Interviewer: The target is the L,D-TPase catalytic domain-containing protein from Verrucomicrobiota, and its sequence, possibly one domain of the protein, is: MNRLLQFCALCAIFATISGCGTVTDLLTSNLPESHPGRPSIVVSLRAQEAYLYRGGYRTASSRISSGREGYRTPVGRFQVIRKDEDHRSSLYGDYVDDSGRVVKANIDTGRDSKPPHSHFVGTPMPYFLEFSPGYGLHQGYLPGVPASHGCIRMPYWKARQFYNAVRLGTPVVVKP
The binder is a 78-residue minibinder, and the starting reference reads: MPGELSEKEAERVLEIFDEAFFLAMKESGGYISLSNIRVELEEKDFDYRFHFMKDSNYFDVEIRPKGESEWEKFRINV
Where on the target does it sit?

Designer: It sits on a patch centred on the target's Tyr156 and Trp157, which lie in a helix with Arg160. Around them are Gln139 on a strand and loop residues including Glu85, Asp86, Pro124, Tyr141 and Pro155. The binder's first helix lays Phe17, Asp18, Phe21, Phe22 and Met25 across this patch. Phe52 and Phe59, on two binder strands, and Val78, near the chain's end, pack against the target's Trp157. Binder Lys54 forms salt bridges with the target's Glu85 and Asp86. Both the structures and the effects on binding are computed, not measured, and no experiment has yet tested them.

Interviewer: Take the first variant, Leu23Lys, in helix 1. How does it fare?

Designer: This substitution is predicted to be damaging, so the reference stays. Leu23 has no steady contact with the target, so no lost contact explains the result. Perhaps the leucine supports the binder's own fold, where a charge would be unwelcome. The model doesn't settle on a reliable placement for the variant.

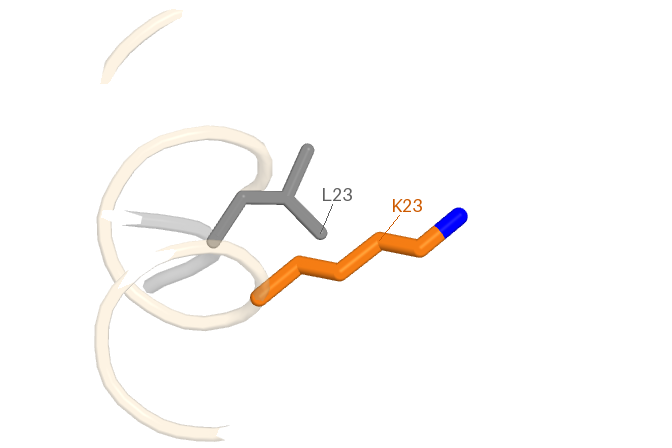
Leu23Lys, with the old side chain in gray and the new one in orange; target residues are blue in these close-ups, but none is near enough to be drawn here. These views use one predicted model apiece and draw its polar contacts as dashes; only those that persist from model to model count as bonds in the text.

Interviewer: Next, two substitutions together: Asp18Leu in helix 1 and Asp55Gln in a loop.

Designer: The pair is predicted to be damaging, and the reference is unchanged. In the reference, Asp18 packs against the target's Pro155, while Asp55 makes only marginal contact with Arg160. Both changes remove a negative charge, which may matter near that arginine. The variant's own contacts can't be read with confidence, and the two effects can't be separated.

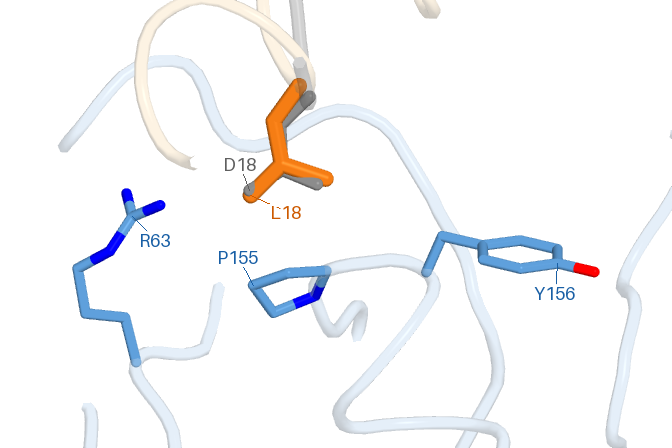
Asp18Leu, shown with the target's Arg63, Pro155 and Tyr156.

Interviewer: Now three at once: Phe17Asn and Phe22Arg in helix 1, and Val78Phe near the end of the chain.

Designer: Together they are predicted to be damaging; the reference holds. Phe17 packs on the target's Tyr156 and Trp157, Phe22 on Tyr141, and Val78 on Trp157. The likely problem is that two aromatic side chains give way to polar or charged ones on a largely aromatic surface. No dependable pose emerges, and the share of each substitution is unknown.

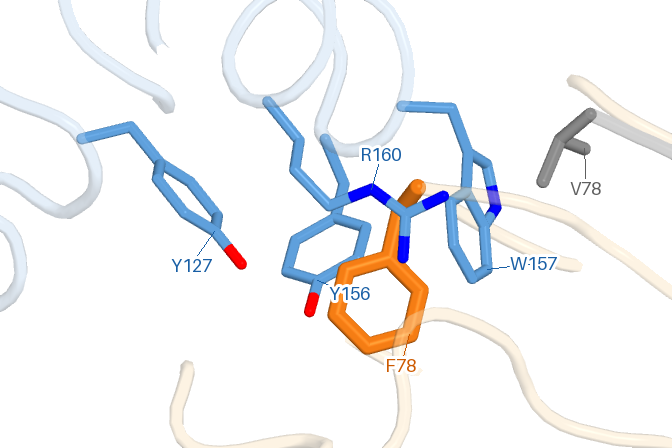
Val78Phe, shown with the target's Tyr127, Tyr156, Trp157 and Arg160.

Interviewer: What about two histidines, Tyr31His in a loop and Phe52His on strand 2?

Designer: This variant is predicted to be strongly advantageous, and it becomes the reference. Residue 31 touches the target's Arg88 only lightly, before and after. Phe52 packs on Trp157; His52 keeps that contact and adds Arg160. Histidine is aromatic but more polar than phenylalanine, which may suit a spot between a tryptophan and an arginine. The binder also adopts a different pose, and the pair was not split, so neither histidine can claim the gain.

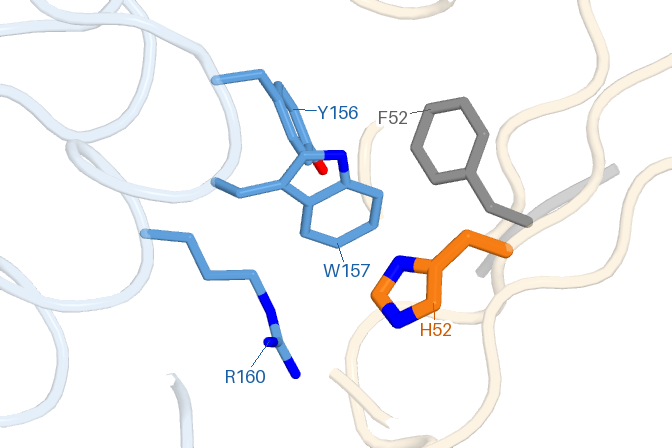
Phe52His, shown with the target's Tyr156, Trp157 and Arg160.

Interviewer: On that new reference, consider Glu43Val and Asp45Ser, both in loops, with Phe59Gln on strand 3.

Designer: That combination is predicted to be severely damaging and is dropped. Glu43 has no steady target contact and Asp45 only grazes the target's Leu10, whereas Phe59 packs on Trp157. Replacing that hydrophobic partner with polar glutamine is the likeliest weakness, though the trio doesn't prove it. The variant has no trustworthy modelled interface to compare.

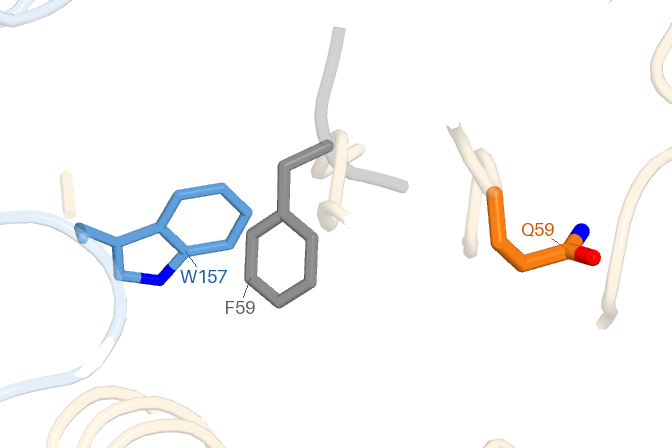
Phe59Gln, shown with the target's Trp157.

Interviewer: The same position again, this time alone: Phe59Leu.

Designer: Here the substitution is predicted to be strongly advantageous, and it is carried forward. Leu59 still packs on the target's Trp157. Being smaller yet still hydrophobic, it may let the surroundings fit better. The pose shifts: the backbone of binder Leu14 now hydrogen-bonds to Trp157, and His52 packs on Tyr156 while giving up Arg160. With only one change made, the gain belongs to this substitution.

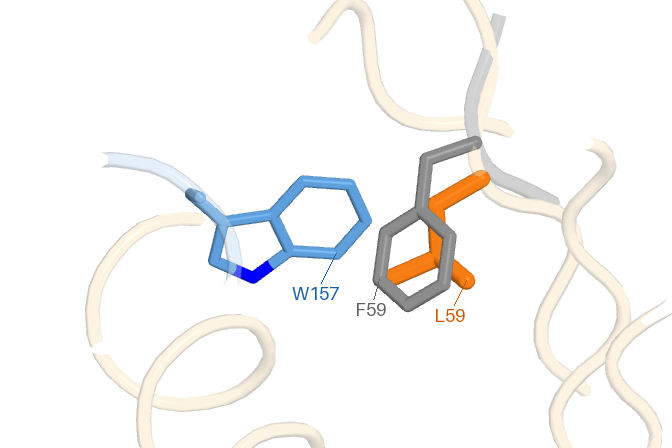
Phe59Leu, shown with the target's Trp157.

Interviewer: Then Phe21His in helix 1, paired with Ser56Gly in a loop.

Designer: The pair is predicted to be highly damaging, so the reference remains. In the reference, Phe21 packs on the target's Pro126, Gln139 and Tyr156; His21 keeps only Tyr156. Residue 56 retains its backbone hydrogen bond to Arg160 even as glycine. In the shifted pose, binder His52 gains a hydrogen bond to Arg160, but Gly30 loses its backbone bond to Arg88 and Leu34 its packing on Glu85. A smaller, more polar side chain at 21 probably fills the site less well, although Ser56Gly may contribute.

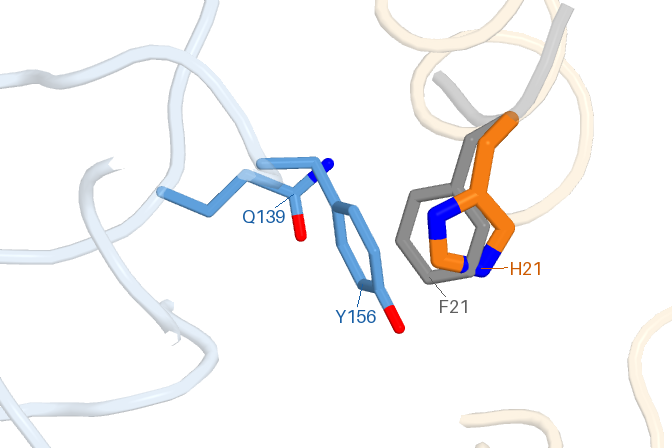
Phe21His, shown with the target's Gln139 and Tyr156.

Interviewer: Three more: Gly29Leu in a loop, Leu59Ile on strand 3 and Val78Ser.

Designer: They are predicted to be severely damaging together, and the reference stands. Leu29 keeps the backbone hydrogen bond to the target's Arg88 and newly packs on Val96 and Val121. Ile59 and Ser78 both still touch Trp157. Elsewhere, though, the backbone bonds from binder Leu14 to Trp157 and from Gly30 to Arg88 disappear, as does Phe17's packing on Trp157. Leucine's extra bulk at 29 may push the binder out of register, but the set doesn't isolate it.

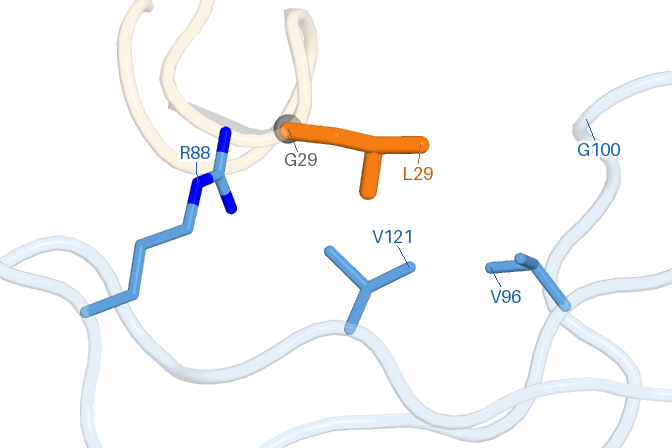
Gly29Leu, shown with the target's Arg88, Val96, Gly100 and Val121.

Interviewer: Asp18Leu returns, now with Gly30Tyr in a loop and Val78Leu.

Designer: Again the outcome is predicted to be damaging, this time by a large margin, and nothing changes in the reference. There, Asp18 packs on the target's Pro155 and its side chain hydrogen-bonds to the backbone of Tyr156. Leucine cannot make that hydrogen bond, which is a plausible part of the loss. Gly30 supplies a backbone bond to Arg88, and Val78 packs on Trp157. The variant's placement is too uncertain to say what becomes of either, or to divide the blame.

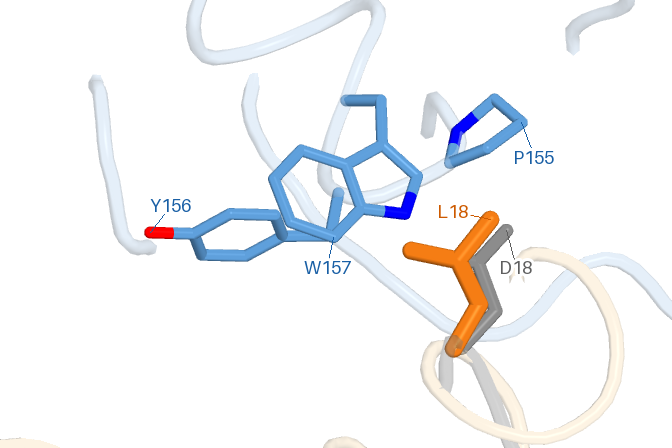
Asp18Leu, shown with the target's Pro155, Tyr156 and Trp157.

Interviewer: How about two conservative-looking changes, Phe21Met in helix 1 and Lys54Arg in a loop?

Designer: They are predicted to be damaging, and the reference is kept. Arg54 holds its positive charge beside the target's Glu85 and forms salt bridges with Glu85 and Asp86, but the residue's backbone hydrogen bond to Arg160 is gone. Met21 keeps Tyr156 and loses Pro126 and Gln139. Contacts from binder Leu14, Met25 and Leu34 also drop away as the pose shifts. Methionine is hydrophobic but not aromatic, so it may be a poorer match here; the pairing leaves that open.

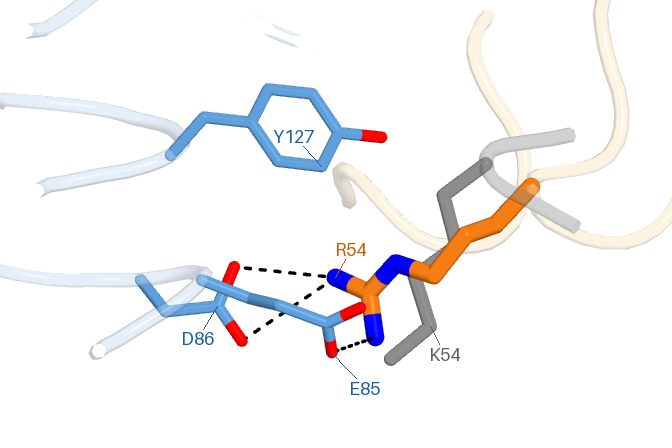
Lys54Arg, shown with the target's Glu85, Asp86 and Tyr127.

Interviewer: Next, Phe22Gln in helix 1, His52Phe on strand 2 and Ser56Lys in a loop.

Designer: This trio is predicted to be tolerated, with essentially no net change, so it isn't carried forward. The Gln22 side chain hydrogen-bonds to the backbone of the target's Gly140 and Leu142 while still packing on Tyr141. Phe52 holds on to Tyr156 and Trp157, but residue 56 loses its steady contact with Arg160. Gains and losses may simply offset each other in what is a different pose. It does suggest that His52 is not indispensable in every context.

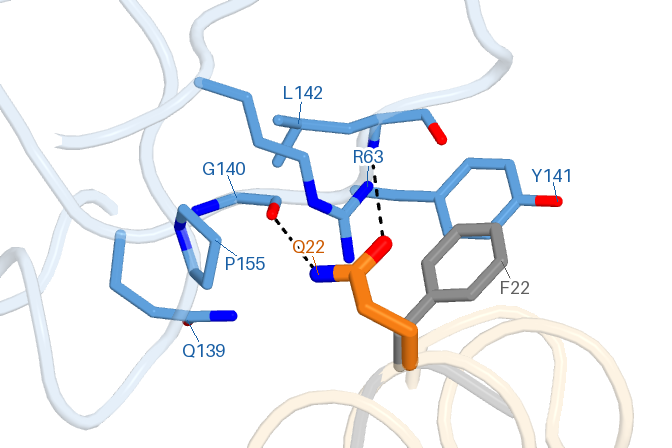
Phe22Gln, shown with the target's Arg63, Gln139, Gly140, Tyr141, Leu142 and Pro155.

Interviewer: A single loop change now: Leu34Tyr.

Designer: On its own, it is predicted to be severely damaging, and the reference survives. Leu34 packs on the target's Glu85 and Tyr127; Tyr34 packs on Asp86 and Pro126 instead. The larger side chain probably doesn't fit the leucine's place. The pose shifts, and Leu14's backbone hydrogen bond to Trp157 is lost.

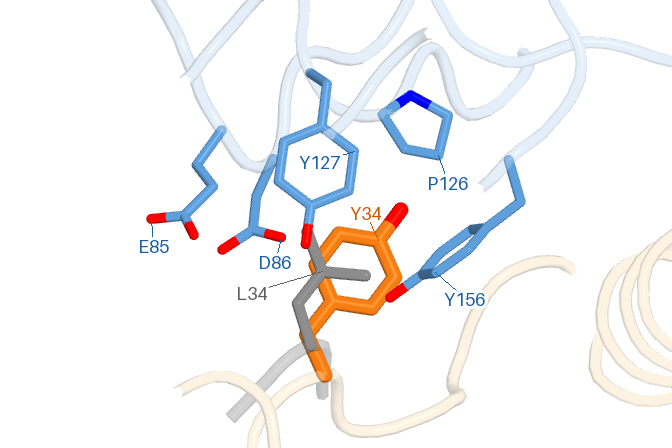
Leu34Tyr, shown with the target's Glu85, Asp86, Pro126, Tyr127 and Tyr156.

Interviewer: And Phe22Gly in helix 1 with Leu59Gln on strand 3?

Designer: The double variant is predicted to be strongly damaging, leaving the reference as it was. Phe22 packs on the target's Tyr141, and glycine has no side chain to do so. Leu59 packs on Trp157, where glutamine is again a polar replacement for a hydrophobic group. Either loss could matter, and the model gives no firm pose to help choose.

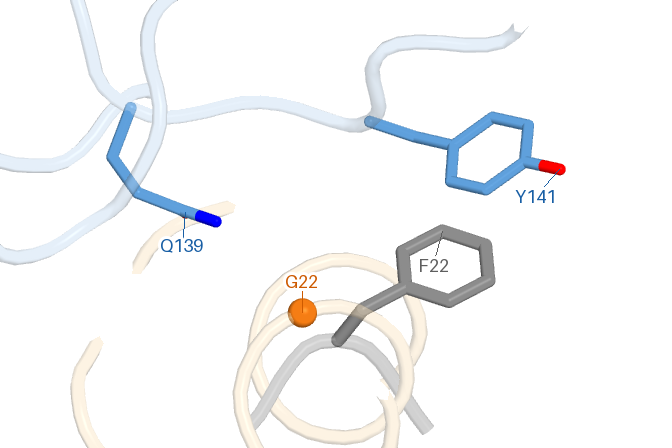
Phe22Gly, shown with the target's Gln139 and Tyr141.

Interviewer: Now Leu14Lys and Phe17Tyr, both in helix 1, along with His52Phe.

Designer: This set is predicted to be highly damaging, and the reference doesn't move. Yet the contacts look much alike: Lys14 keeps its packing and backbone bond to the target's Trp157, and Tyr17 still packs on Tyr156 and Trp157. Phe52 exchanges Tyr156 for Arg160, and Lys54 loses its backbone bond to Arg160. Those differences don't explain so large a drop.

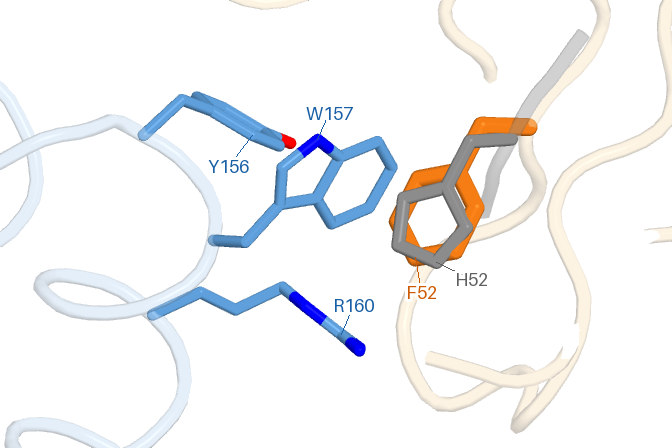
His52Phe, shown with the target's Tyr156, Trp157 and Arg160.

Interviewer: Leu14Lys once more, with Phe21Asn in helix 1 and Leu34Phe in a loop.

Designer: The combination is predicted to be severely damaging and goes no further. Lys14 again preserves both contacts with the target's Trp157. Asn21 only brushes Gln139 and Tyr156, while Phe34 moves to Asp86 and Pro126, as tyrosine did there. Losing a large aromatic side chain at 21 is a likely cost, but its share can't be separated from that of Leu34Phe.

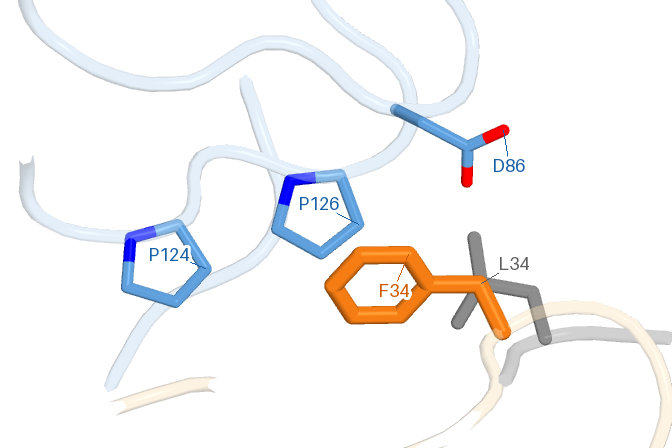
Leu34Phe, shown with the target's Asp86, Pro124 and Pro126.

Interviewer: Finally, Leu14Lys with Phe22Tyr in helix 1 and Ser56Lys in a loop.

Designer: Together they are predicted to be advantageous, a plain gain rather than a large one, and this becomes the reference. Lys14 and Lys56 keep their predecessors' contacts with the target's Trp157 and Arg160, and Tyr22 still packs on Tyr141. The pose shifts, and Asp18 no longer packs on Pro155. Tyrosine keeps the aromatic character at 22, but the contacts don't reveal where the improvement comes from.

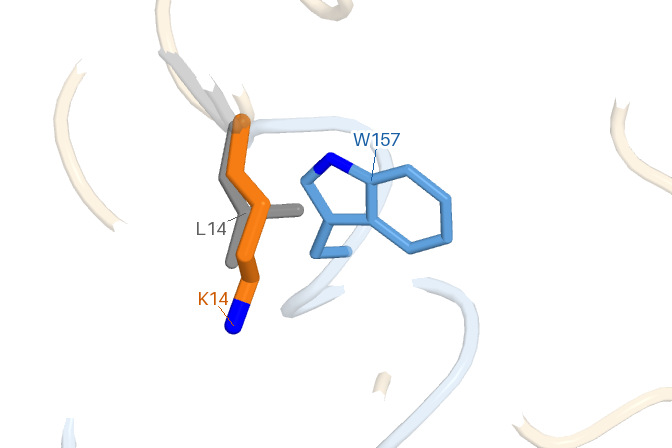
Leu14Lys, shown with the target's Trp157.

Interviewer: So which design ends up on top?

Designer: That last variant is the overall best, predicted to be far better than the starting design. It carries Leu14Lys, Phe22Tyr, Tyr31His, Phe52His, Ser56Lys and Phe59Leu, and its full sequence is: MPGELSEKEAERVKEIFDEAFYLAMKESGGHISLSNIRVELEEKDFDYRFHHMKDKNYLDVEIRPKGESEWEKFRINV

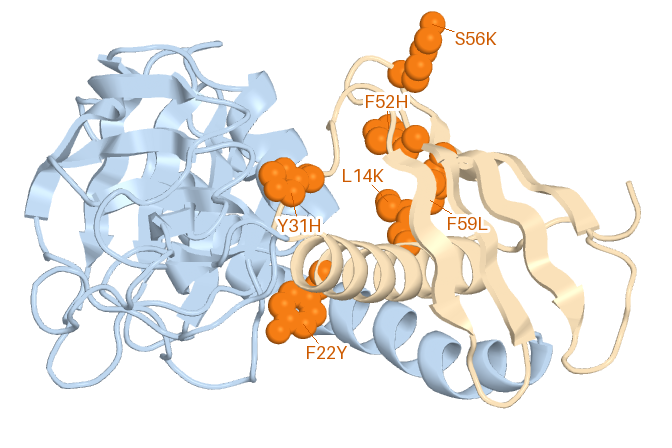
The whole final complex, with the target in pale blue, the binder in pale orange, and the side chains that differ from the start as orange spheres.

Interviewer: What does this target want from a binder?

Designer: Above all, the predictions favor covering the target's Tyr156 and Trp157 with well-sized hydrophobic and aromatic side chains. The clearest lesson is at 59, where leucine beats phenylalanine in a direct comparison; glutamine appears only in damaging combinations, and so does isoleucine. Leu34 should stay, since tyrosine alone is strongly damaging there and phenylalanine fares no better in company.

Phenylalanine is the safest choice at 17 and 21, because every combination that replaces either one is damaging. At 22, a side chain that can pack on the target's Tyr141 looks useful: tyrosine sits in the best design and glutamine in a tolerated variant, while arginine and glycine occur only in damaging ones. Position 52 accepts histidine or phenylalanine, depending on the company.

Among the polar positions, keep Asp18 near the backbone of the target's Tyr156 and Lys54 beside Glu85. Gly29 and Gly30 are best left small where they meet Arg88. Lysine at 14 or 56 is compatible with a strong design, but neither is a proven improvement. What to avoid is polar replacement of the hydrophobic contacts, extra bulk at 34, and a charge at 23. Except at 23, 34 and 59, these lessons rest on combined substitutions, so they remain provisional.